# Shaping a minibinder against phosphoribosyl-AMP cyclohydrolase

The target is phosphoribosyl-AMP cyclohydrolase from Gluconobacter oxydans, an enzyme of histidine biosynthesis.

Target sequence, possibly a single domain: MQWTAAFGSLARLVSRGDAFVTYVPPAPSIVDDIIAQVKFDANGLISALAQAPDGVVLMLAWMNADALRETLLTGRVCYWSRSRQKLWRKGETSGQQQKLIEARLDCDMDAVLMIVDQTGVACHTGRRSCFYHGVTPDGLRDTSQPEISAEELYGR

Starting binder, 91 residues: GIDKYIKKLKKILKELGKIQRALESSSVKESMKLSEKREKYIKRFKRVMKKLQKEDVSDKEIRRVILELAKTMKKERIAKSFVQRIIKAAQ

Structure prediction before any mutation:
């Protein structure tokens, strides 16, 4: 038995049983190399799309280089708030945090898709997804209702 | 014998498992330190494996090494993607 074949057996032995995908942060130098390839816009931002593992698109927000770096190094999603001009660690106060499962940059390197484990709801309205204004022939109609009240989210 | 190598490799895997779990809740600063520590342990794993691969070992001994590593990786719940990285470092 050569060592190469033995390592193939090792990979198979560890993969048996419950398969489970966990985000593992790359080394800091690899994260920096990835960020150097990202095409930030004129404001230093990229679009960041969060999706649940079942395929539901939860929200769209923005990241600057620091937000993307923190997200990739920690596996906890950090956005850039354009209105507040600061890092926004999603759910830090409310507990509605997003833990990274997988991140992919798009073909042009100017947007990031994140598969996330969302605690609670993604939307401040209490809805699972921020994309609930359905466009219909009769105008806008809600596609979902709040699942968590403002009281439960923020203690108000 | 090979027991000394197995002992060293299992200890390295236990430390890598601890680092993986700590990364799940670490600050940015802590995550950088843990990731650097992880890289040092991967290099140490590679060195121990290179020494072991130079030994005149039987097929039975190779199988025993693989089984002990697999057992430890499962016990420590090392992520599948990280297992592949450890294996690549050993080659």
């Amino acid at each position: 038995m050569q060592w190469t074949a033995a390592f193939g057996s090792l990979a198979r032995l560890v993969s048996r049983g419950d398969a489970f995908v966990t985000y593992v942060p790359p080394a800091p130098s690899i994260v920096d190399d990835i960020i150097a390839q990202v095409k930030f816009d004129a404001n230093g931002l990229i679009s960041a799309l969060a999706q649940a593992p079942d395929g539901v698109v939860l929200m769209l927000a923005w990241m600057n280089a620091d937000a993307l770096r923190e997200t990739l190094l920690t596996g906890r999603v950090c956005y850039w708030s354009r209105s507040r001009q600061k890092l926004w660690r999603k759910g830090e106060t409310s507990g509605q945090q997003q833990k990274l499962i997988e991140a992919r940059l798009d073909c042009d390197m100017d947007a990031v898709l994140m598969i996330v484990d969302q605690t609670g709801v993604a939307c401040h309205t209490g809805r699972r997804s921020c994309f609930y204004h359905g466009v219909t022939p009769d105008g806008l109609r809600d596609t979902s209702q709040p699942e968590i009240s403002a009281e439960e989210l923020y203690g108000r | 014998g090979i027991d000394k190598y197995i002992k060293k490799l299992k200890k390295i895997l236990k430390e890598l498992g601890k680092i993986q779990r700590a990364l799940e809740s670490s600050s940015v600063k802590e995550s950088m330190k843990l990731s650097e520590k992880r890289e040092k342990y991967i290099k140490r794993f590679k060195r121990v494996m290179k020494k072991l691969q130079k030994e005149d070992v039987s097929d039975k001994e190779i199988r025993r090494v693989i089984l002990e590593l697999a057992k430890t990786m499962k016990k420590e719940r090392i992520a599948k993607s990280f297992v592949q990285r450890i294996i690549k470092a050993a080659q």

The target's site comprises a largely hydrophobic helix from W3 to S15, a stretch from A19 to P28 that is mostly loop, and a patch from R69 to R76 where charged residues surround L73. All structures and outcomes here come from computation, and none has been measured. Mutations always refer to the binder, and each step is compared with the current lead, the best design so far.

## Step 1: S26A, S81Q, V83S

The starting binder cannot be placed reliably on the target, so loop residue S26 and helix 4 residues S81 and V83 have no assigned partners. Does this variant retain less affinity than the starting design?

Prediction: Yes, it is expected to retain less. Its placement is also uncertain, so contacts offer no explanation. The starting design stays.

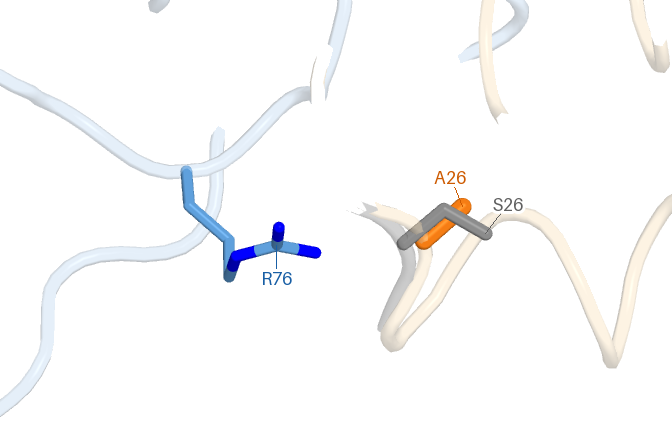
S26A near target R76, with the old side chain gray, the new one orange and target residues blue. In every panel, a dashed line is a polar contact in that particular model; the description keeps to bonds found in a majority of the models.

## Step 2: V28N, V57W

Binder V28 lies in helix 2 and V57 in a loop, neither with known contacts. Do V28N and V57W improve binding?

Prediction: No, they probably make modelled binding worse. There is still no dependable complex to interpret, and both are dropped.

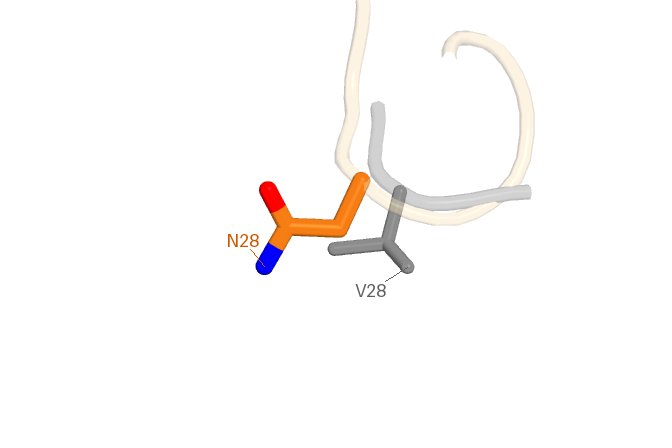
V28N, with the earlier binder superimposed on the variant.

## Step 3: S26A, M32E

The loop alanine returns, paired with a glutamate in helix 2, where M32 has no assigned partner. What consequence does this pair have for binding?

Prediction: Computed binding becomes far stronger, and this is the new lead. The binder now has a defined position: E32 forms a salt bridge with target R69 and rests against P28 and L73, while the backbone of binder A26 hydrogen-bonds to target R76. Charge pairing plausibly anchors helix 2, though M32E is not tested alone.

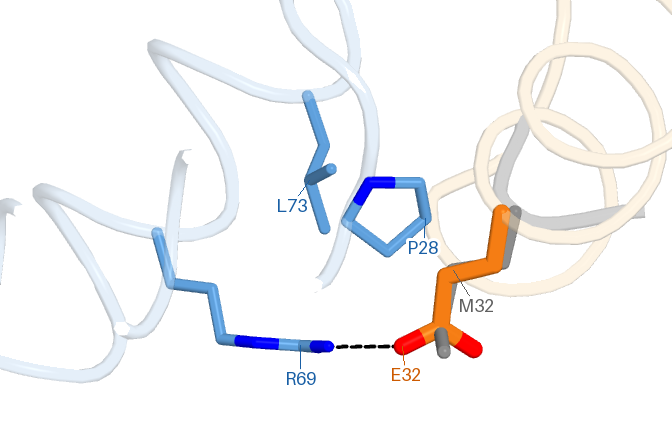
M32E with target P28, R69 and L73.

## Step 4: V28L, A79S, K80V

Binder V28 touches target E70. Loop residue A79 grazes target F20, T22 and V24, and K80 in helix 4 grazes target S15 and F20. If the current lead acquires these mutations, which way does binding move?

Prediction: Probably nowhere, and the lead stays. L28 extends to target L73 and T74, and S79 meets target F20. V80 touches target A19 and V21 and forms a backbone hydrogen bond with F20. Extra contacts evidently need not raise predicted affinity.

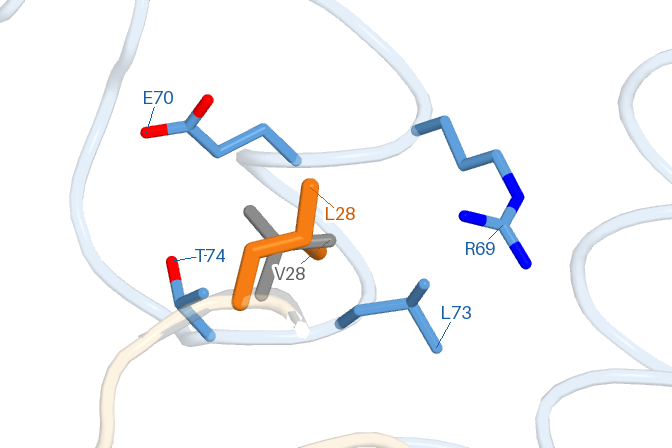
V28L with target R69, E70, L73 and T74.

## Step 5: R38M, Q53M

In helix 2, R38 hydrogen-bonds to the backbone of target P25, and Q53 lies against target W3. Does the double methionine variant retain less affinity than the current lead?

Prediction: Yes, its predicted affinity is lower, so it is set aside. M38 touches target V24 and M53 adds target F7, but the P25 bond goes, as does binder E32's contact with target L73. These losses may outweigh the new packing in this design.

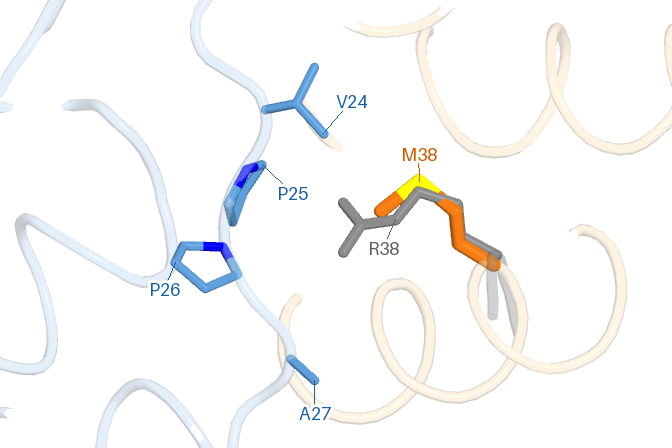
R38M beside target V24 to A27.

## Step 6: V28K, E36L, V57Y

Binder V28 touches target E70, E36 in helix 2 touches target P28, and V57 touches target W3. Do these mutations improve binding?

Prediction: No, modelled binding is far worse, and the lead is unchanged. The binder loses its defined position. A lysine near target E70 looks attractive on paper, but nothing here separates its effect from the others.

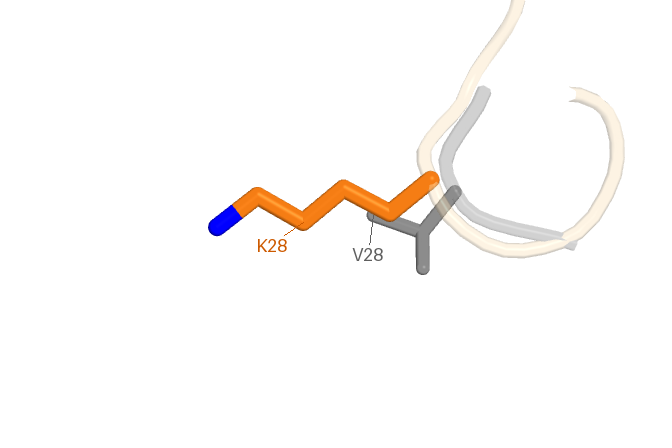
V28K, with the earlier binder overlaid on the variant.

## Step 7: S31H, A70L, I87A

S31 in helix 2 hydrogen-bonds to the backbone of target L73. A70 in helix 3 meets target L13, and I87 in helix 4 covers target F7, L10 and A11. What do these mutations do to binding?

Prediction: Computed binding becomes much weaker, with no reliable placement, and none is kept. Enlarging two small interface residues may cause crowding, while shortening I87 probably removes hydrophobic packing.

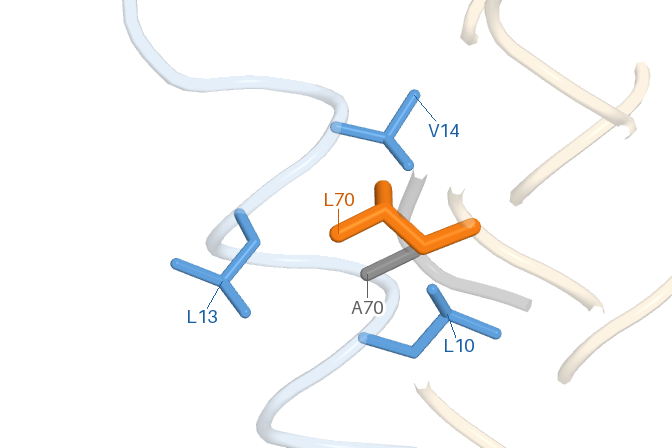
A70L with target L10, L13 and V14.

## Step 8: R38W, A70W, K74W

Binder R38 bonds to target P25, and A70 meets target L13. K74 in helix 3 bonds to the backbone of target L13 and touches V14. With tryptophan at all three positions, which direction would binding move?

Prediction: Sharply downward, most likely, so the lead stays. No convincing complex forms. Both larger residues tried at position 70 accompany large losses, suggesting limited room, although neither is isolated.

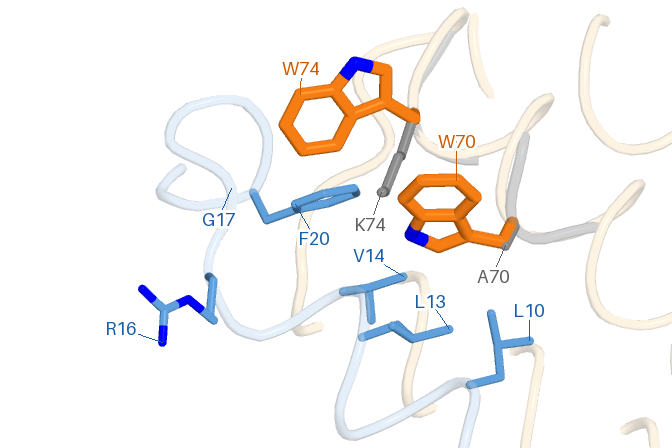
A70W and K74W near target L10, L13, V14 and R16.

## Step 9: S35I, E36N, A79S

S35 and E36 in helix 2 both touch target P28, while binder A79 only brushes the target loop. Does this variant retain less affinity than the current lead?

Prediction: No, it is predicted to hold more and becomes the lead. I35 spans target P25, P28 and L73, a nonpolar surface that should suit isoleucine. N36 keeps target P28, and binder S79 and S81 hydrogen-bond to target T22. Either region could supply the gain.

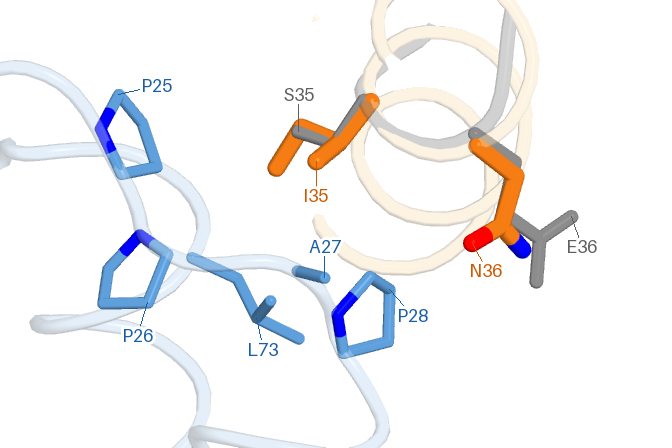
S35I and E36N with target P25, P28 and L73.

## Step 10: K80V, S81Q

Binder K80 currently has no consistent partner, and S81 hydrogen-bonds to both the backbone and side chain of target T22. Do K80V and S81Q improve binding?

Prediction: No, they are roughly neutral in the model and are not kept. V80 touches target A19 and again pairs with the F20 backbone. Q81 meets target V21 but keeps only the backbone bond to T22, so gains and losses may cancel.

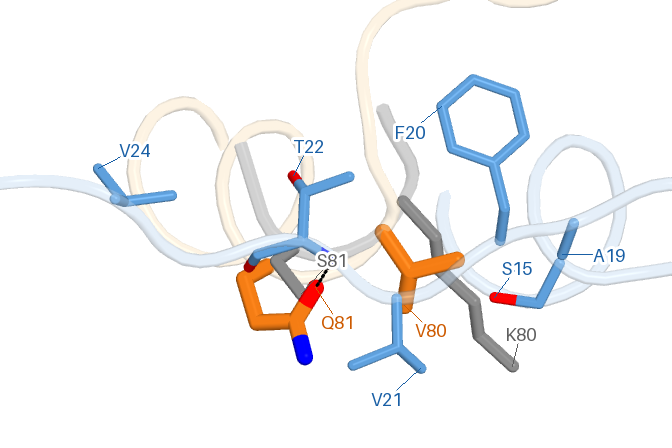
S81Q and K80V beside target A19 to T22.

## Step 11: V28L, E55K, M73F, V83S

Binder V28 touches target E70 and L73, while loop residue E55 has no regular partner. M73 in helix 3 meets target L10 and V14, and V83 also meets target V14. What consequence do these mutations have?

Prediction: Computed binding becomes stronger, and all four enter the lead. L28 adds target T74, F73 and S83 keep their partners, and K55 stays off the interface. Binder Q84 gains a hydrogen bond to target S15. Leucine and phenylalanine may fill space better, but neither can take the credit alone.

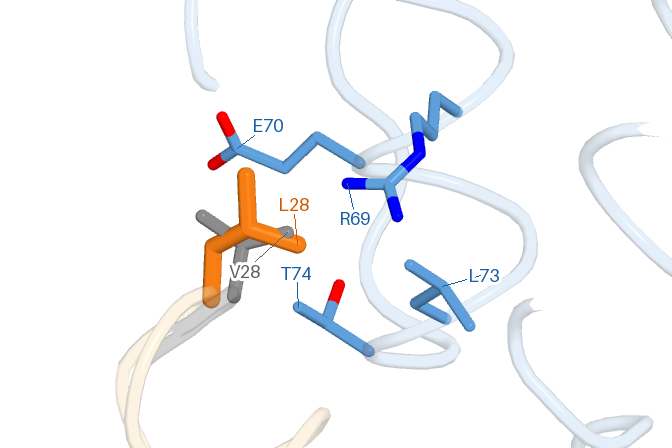
V28L beside target E70, L73 and T74.

## Step 12: V57I, F73A, Q84N

Binder V57 touches target W3, F73 covers target L10 and V14, and Q84 bonds to target S15. If the current lead takes these mutations, where does binding go?

Prediction: Downward, most likely, so they are dropped. I57 keeps target W3, but A73 only skims target V14, and N84 loses the bond to target S15. The shorter side chains probably cannot reach far enough.

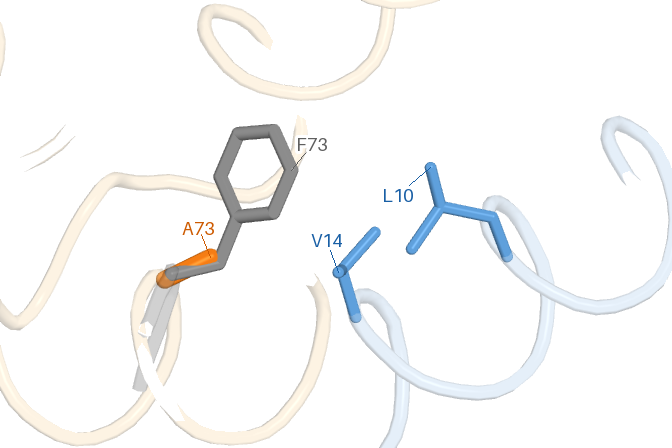
F73A with target L10 and V14.

## Step 13: L23W, N36F, R38I, I66L

The backbone of L23 in helix 1 bonds to target R76. Binder N36 and R38 engage target P28 and P25 respectively, and I66 in helix 3 meets target A6 and L10. Does this variant retain less affinity?

Prediction: Yes, it is expected to retain less, and the lead stays. W23 spreads over target Y23, P25, T74 and G75 and bonds to the L73 backbone, while L66 meets target S9, L10 and L13. However, F36 and I38 lose contact, and binder S79 loses its bond to target T22. The added bulk may not repay the lost polar interactions.

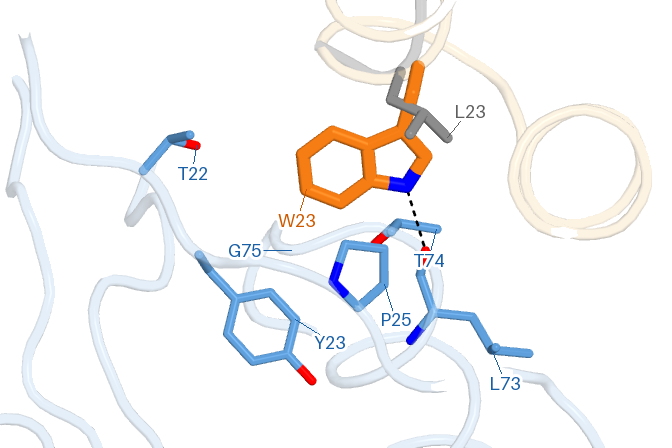
L23W with target Y23, P25, L73, T74 and G75.

## Step 14: K7R, I35S, K80T

K7 in helix 1 has no lasting contact, and I35 spans target P25, P28 and L73. Binder K80 now touches target S15 and bonds through its backbone to target D18. Do these mutations improve binding?

Prediction: No, modelled binding is about the same, and they are not adopted. R7 remains unengaged, S35 keeps only target P28, and T80 bonds to the backbone of target V14. Either new contacts compensate, or I35 matters less than its packing suggests.

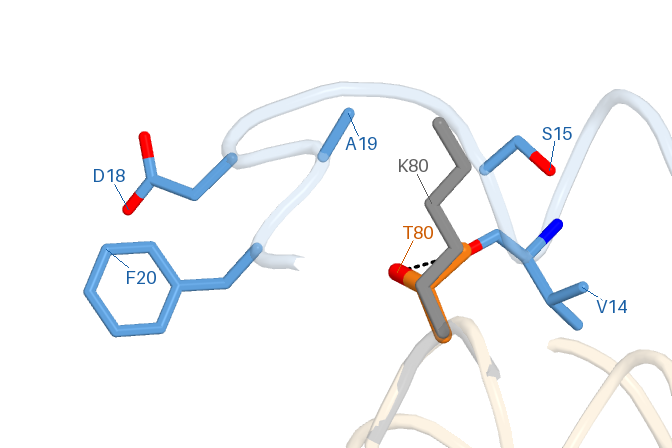
K80T with target V14, S15 and D18.

## Step 15: N36A, R38M, Q53M, V57P

Binder N36 touches target P28, and R38 bonds to target P25. Q53 meets target W3 and F7, and V57 meets target W3. What effect does this set have on binding?

Prediction: Essentially none is predicted, so the lead stands. A36 loses contact, M38 meets target V24, and M53 and P57 keep their partners. The same methionines accompany a loss in step 5, so their cost seems to depend on the surrounding sequence.

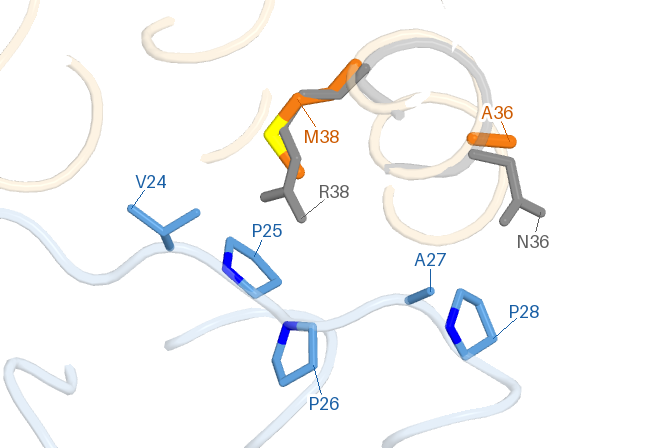
R38M and N36A beside target V24 to P28.

## Step 16: L23K, E32R, K80N

The backbones of binder L23 and K80 bond to target R76 and D18 respectively, and E32 pairs with target R69. If the current lead acquires these mutations, which way does binding move?

Prediction: Steeply downward, most likely, and they are discarded. The binder no longer settles in a reliable position. R32 would face target R69 with a like charge, a plausible cause, though the other mutations may contribute.

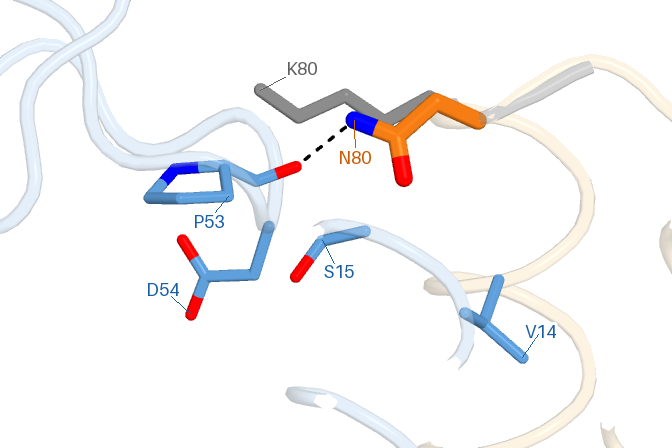
K80N with target V14, S15, P53 and D54, the earlier binder overlaid on the variant.

## Step 17: S25N, K80V, F82Y

S25 in helix 1 brushes target R76. In helix 4, K80 touches target S15 and D18, and F82 touches target V24. Does this variant retain less affinity than the current lead?

Prediction: No, it is computed to hold more and takes the lead. N25 and Y82 keep the same partners. V80 lies against target A19 and F20 and pairs with the F20 backbone, while binder S79 also gains target F20. Closer pairing with the loop may help, but K80V also appears in two neutral variants, so the gain belongs to the combination.

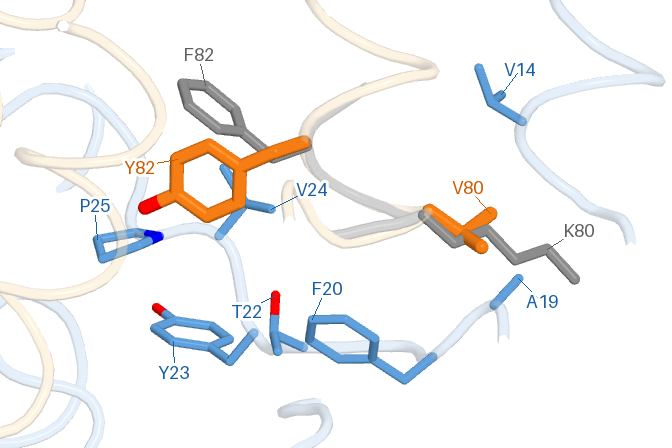
K80V and F82Y with target A19, F20, T22 and V24.

## Step 18: A26Q, I35Y

The backbone of binder A26 bonds to target R76, and I35 sits among target P25, P28 and L73. Do A26Q and I35Y improve binding?

Prediction: No, they make predicted binding far worse and are dropped. No trustworthy complex remains. Tyrosine may be too large for a space that accepts serine or isoleucine, although A26Q could also be responsible.

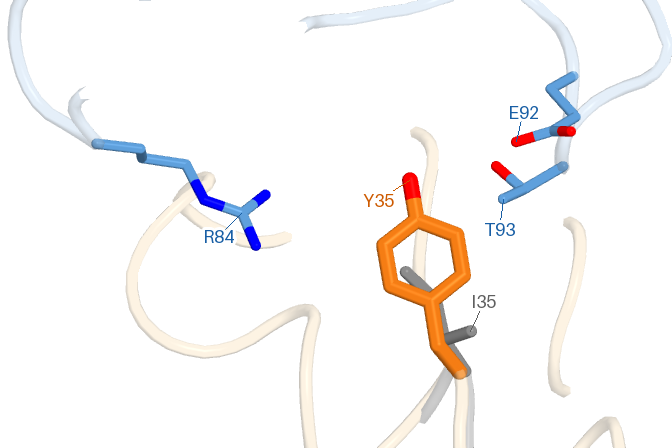
I35Y with target R84, E92 and T93, the earlier binder superimposed on the variant.

## The resulting design

The best design overall comes from step 17 and carries the mutations of steps 3, 9, 11 and 17. It has a confidently modelled interface and is predicted to bind far better than the start.

Final sequence: GIDKYIKKLKKILKELGKIQRALENASLKESEKLINKREKYIKRFKRVMKKLQKKDVSDKEIRRVILELAKTFKKERISVSYSQRIIKAAQ

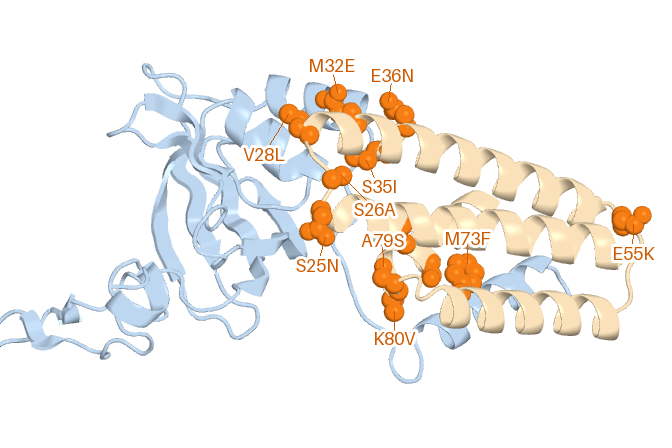
The whole final complex, with the target pale blue, the binder pale orange and side chains that differ from the start as orange spheres.

## What this target wants from a binder

On binder helix 2, the predictions favor glutamate at 32 opposite target R69. They place aliphatic side chains on either side, with leucine at 28 against target L73 and T74, and isoleucine at 35 against target P25 and P28. Arginine at 38 offers a hydrogen bond to the target backbone, though it is sometimes replaceable.

Along the target's first helix, they favor hydrophobic cover. Binder M49, L52, V57, I62 and V65 surround target W3, while binder I66, L69, F73 and I87 gather around target L10. Glutamine at 84 is long enough to reach target S15. Beside the target loop, the favored design has serines at 79 and 81 bonding to target T22, valine at 80 pairing with the target F20 backbone, and an aromatic residue at 82 on target V24.

The predictions disfavor variants with a positive charge at binder position 32, bulky residues at 31 or 70, tyrosine at 35, or alanine at 73 or 87. Each of these is tested alongside other mutations, so every single-position preference remains an inference.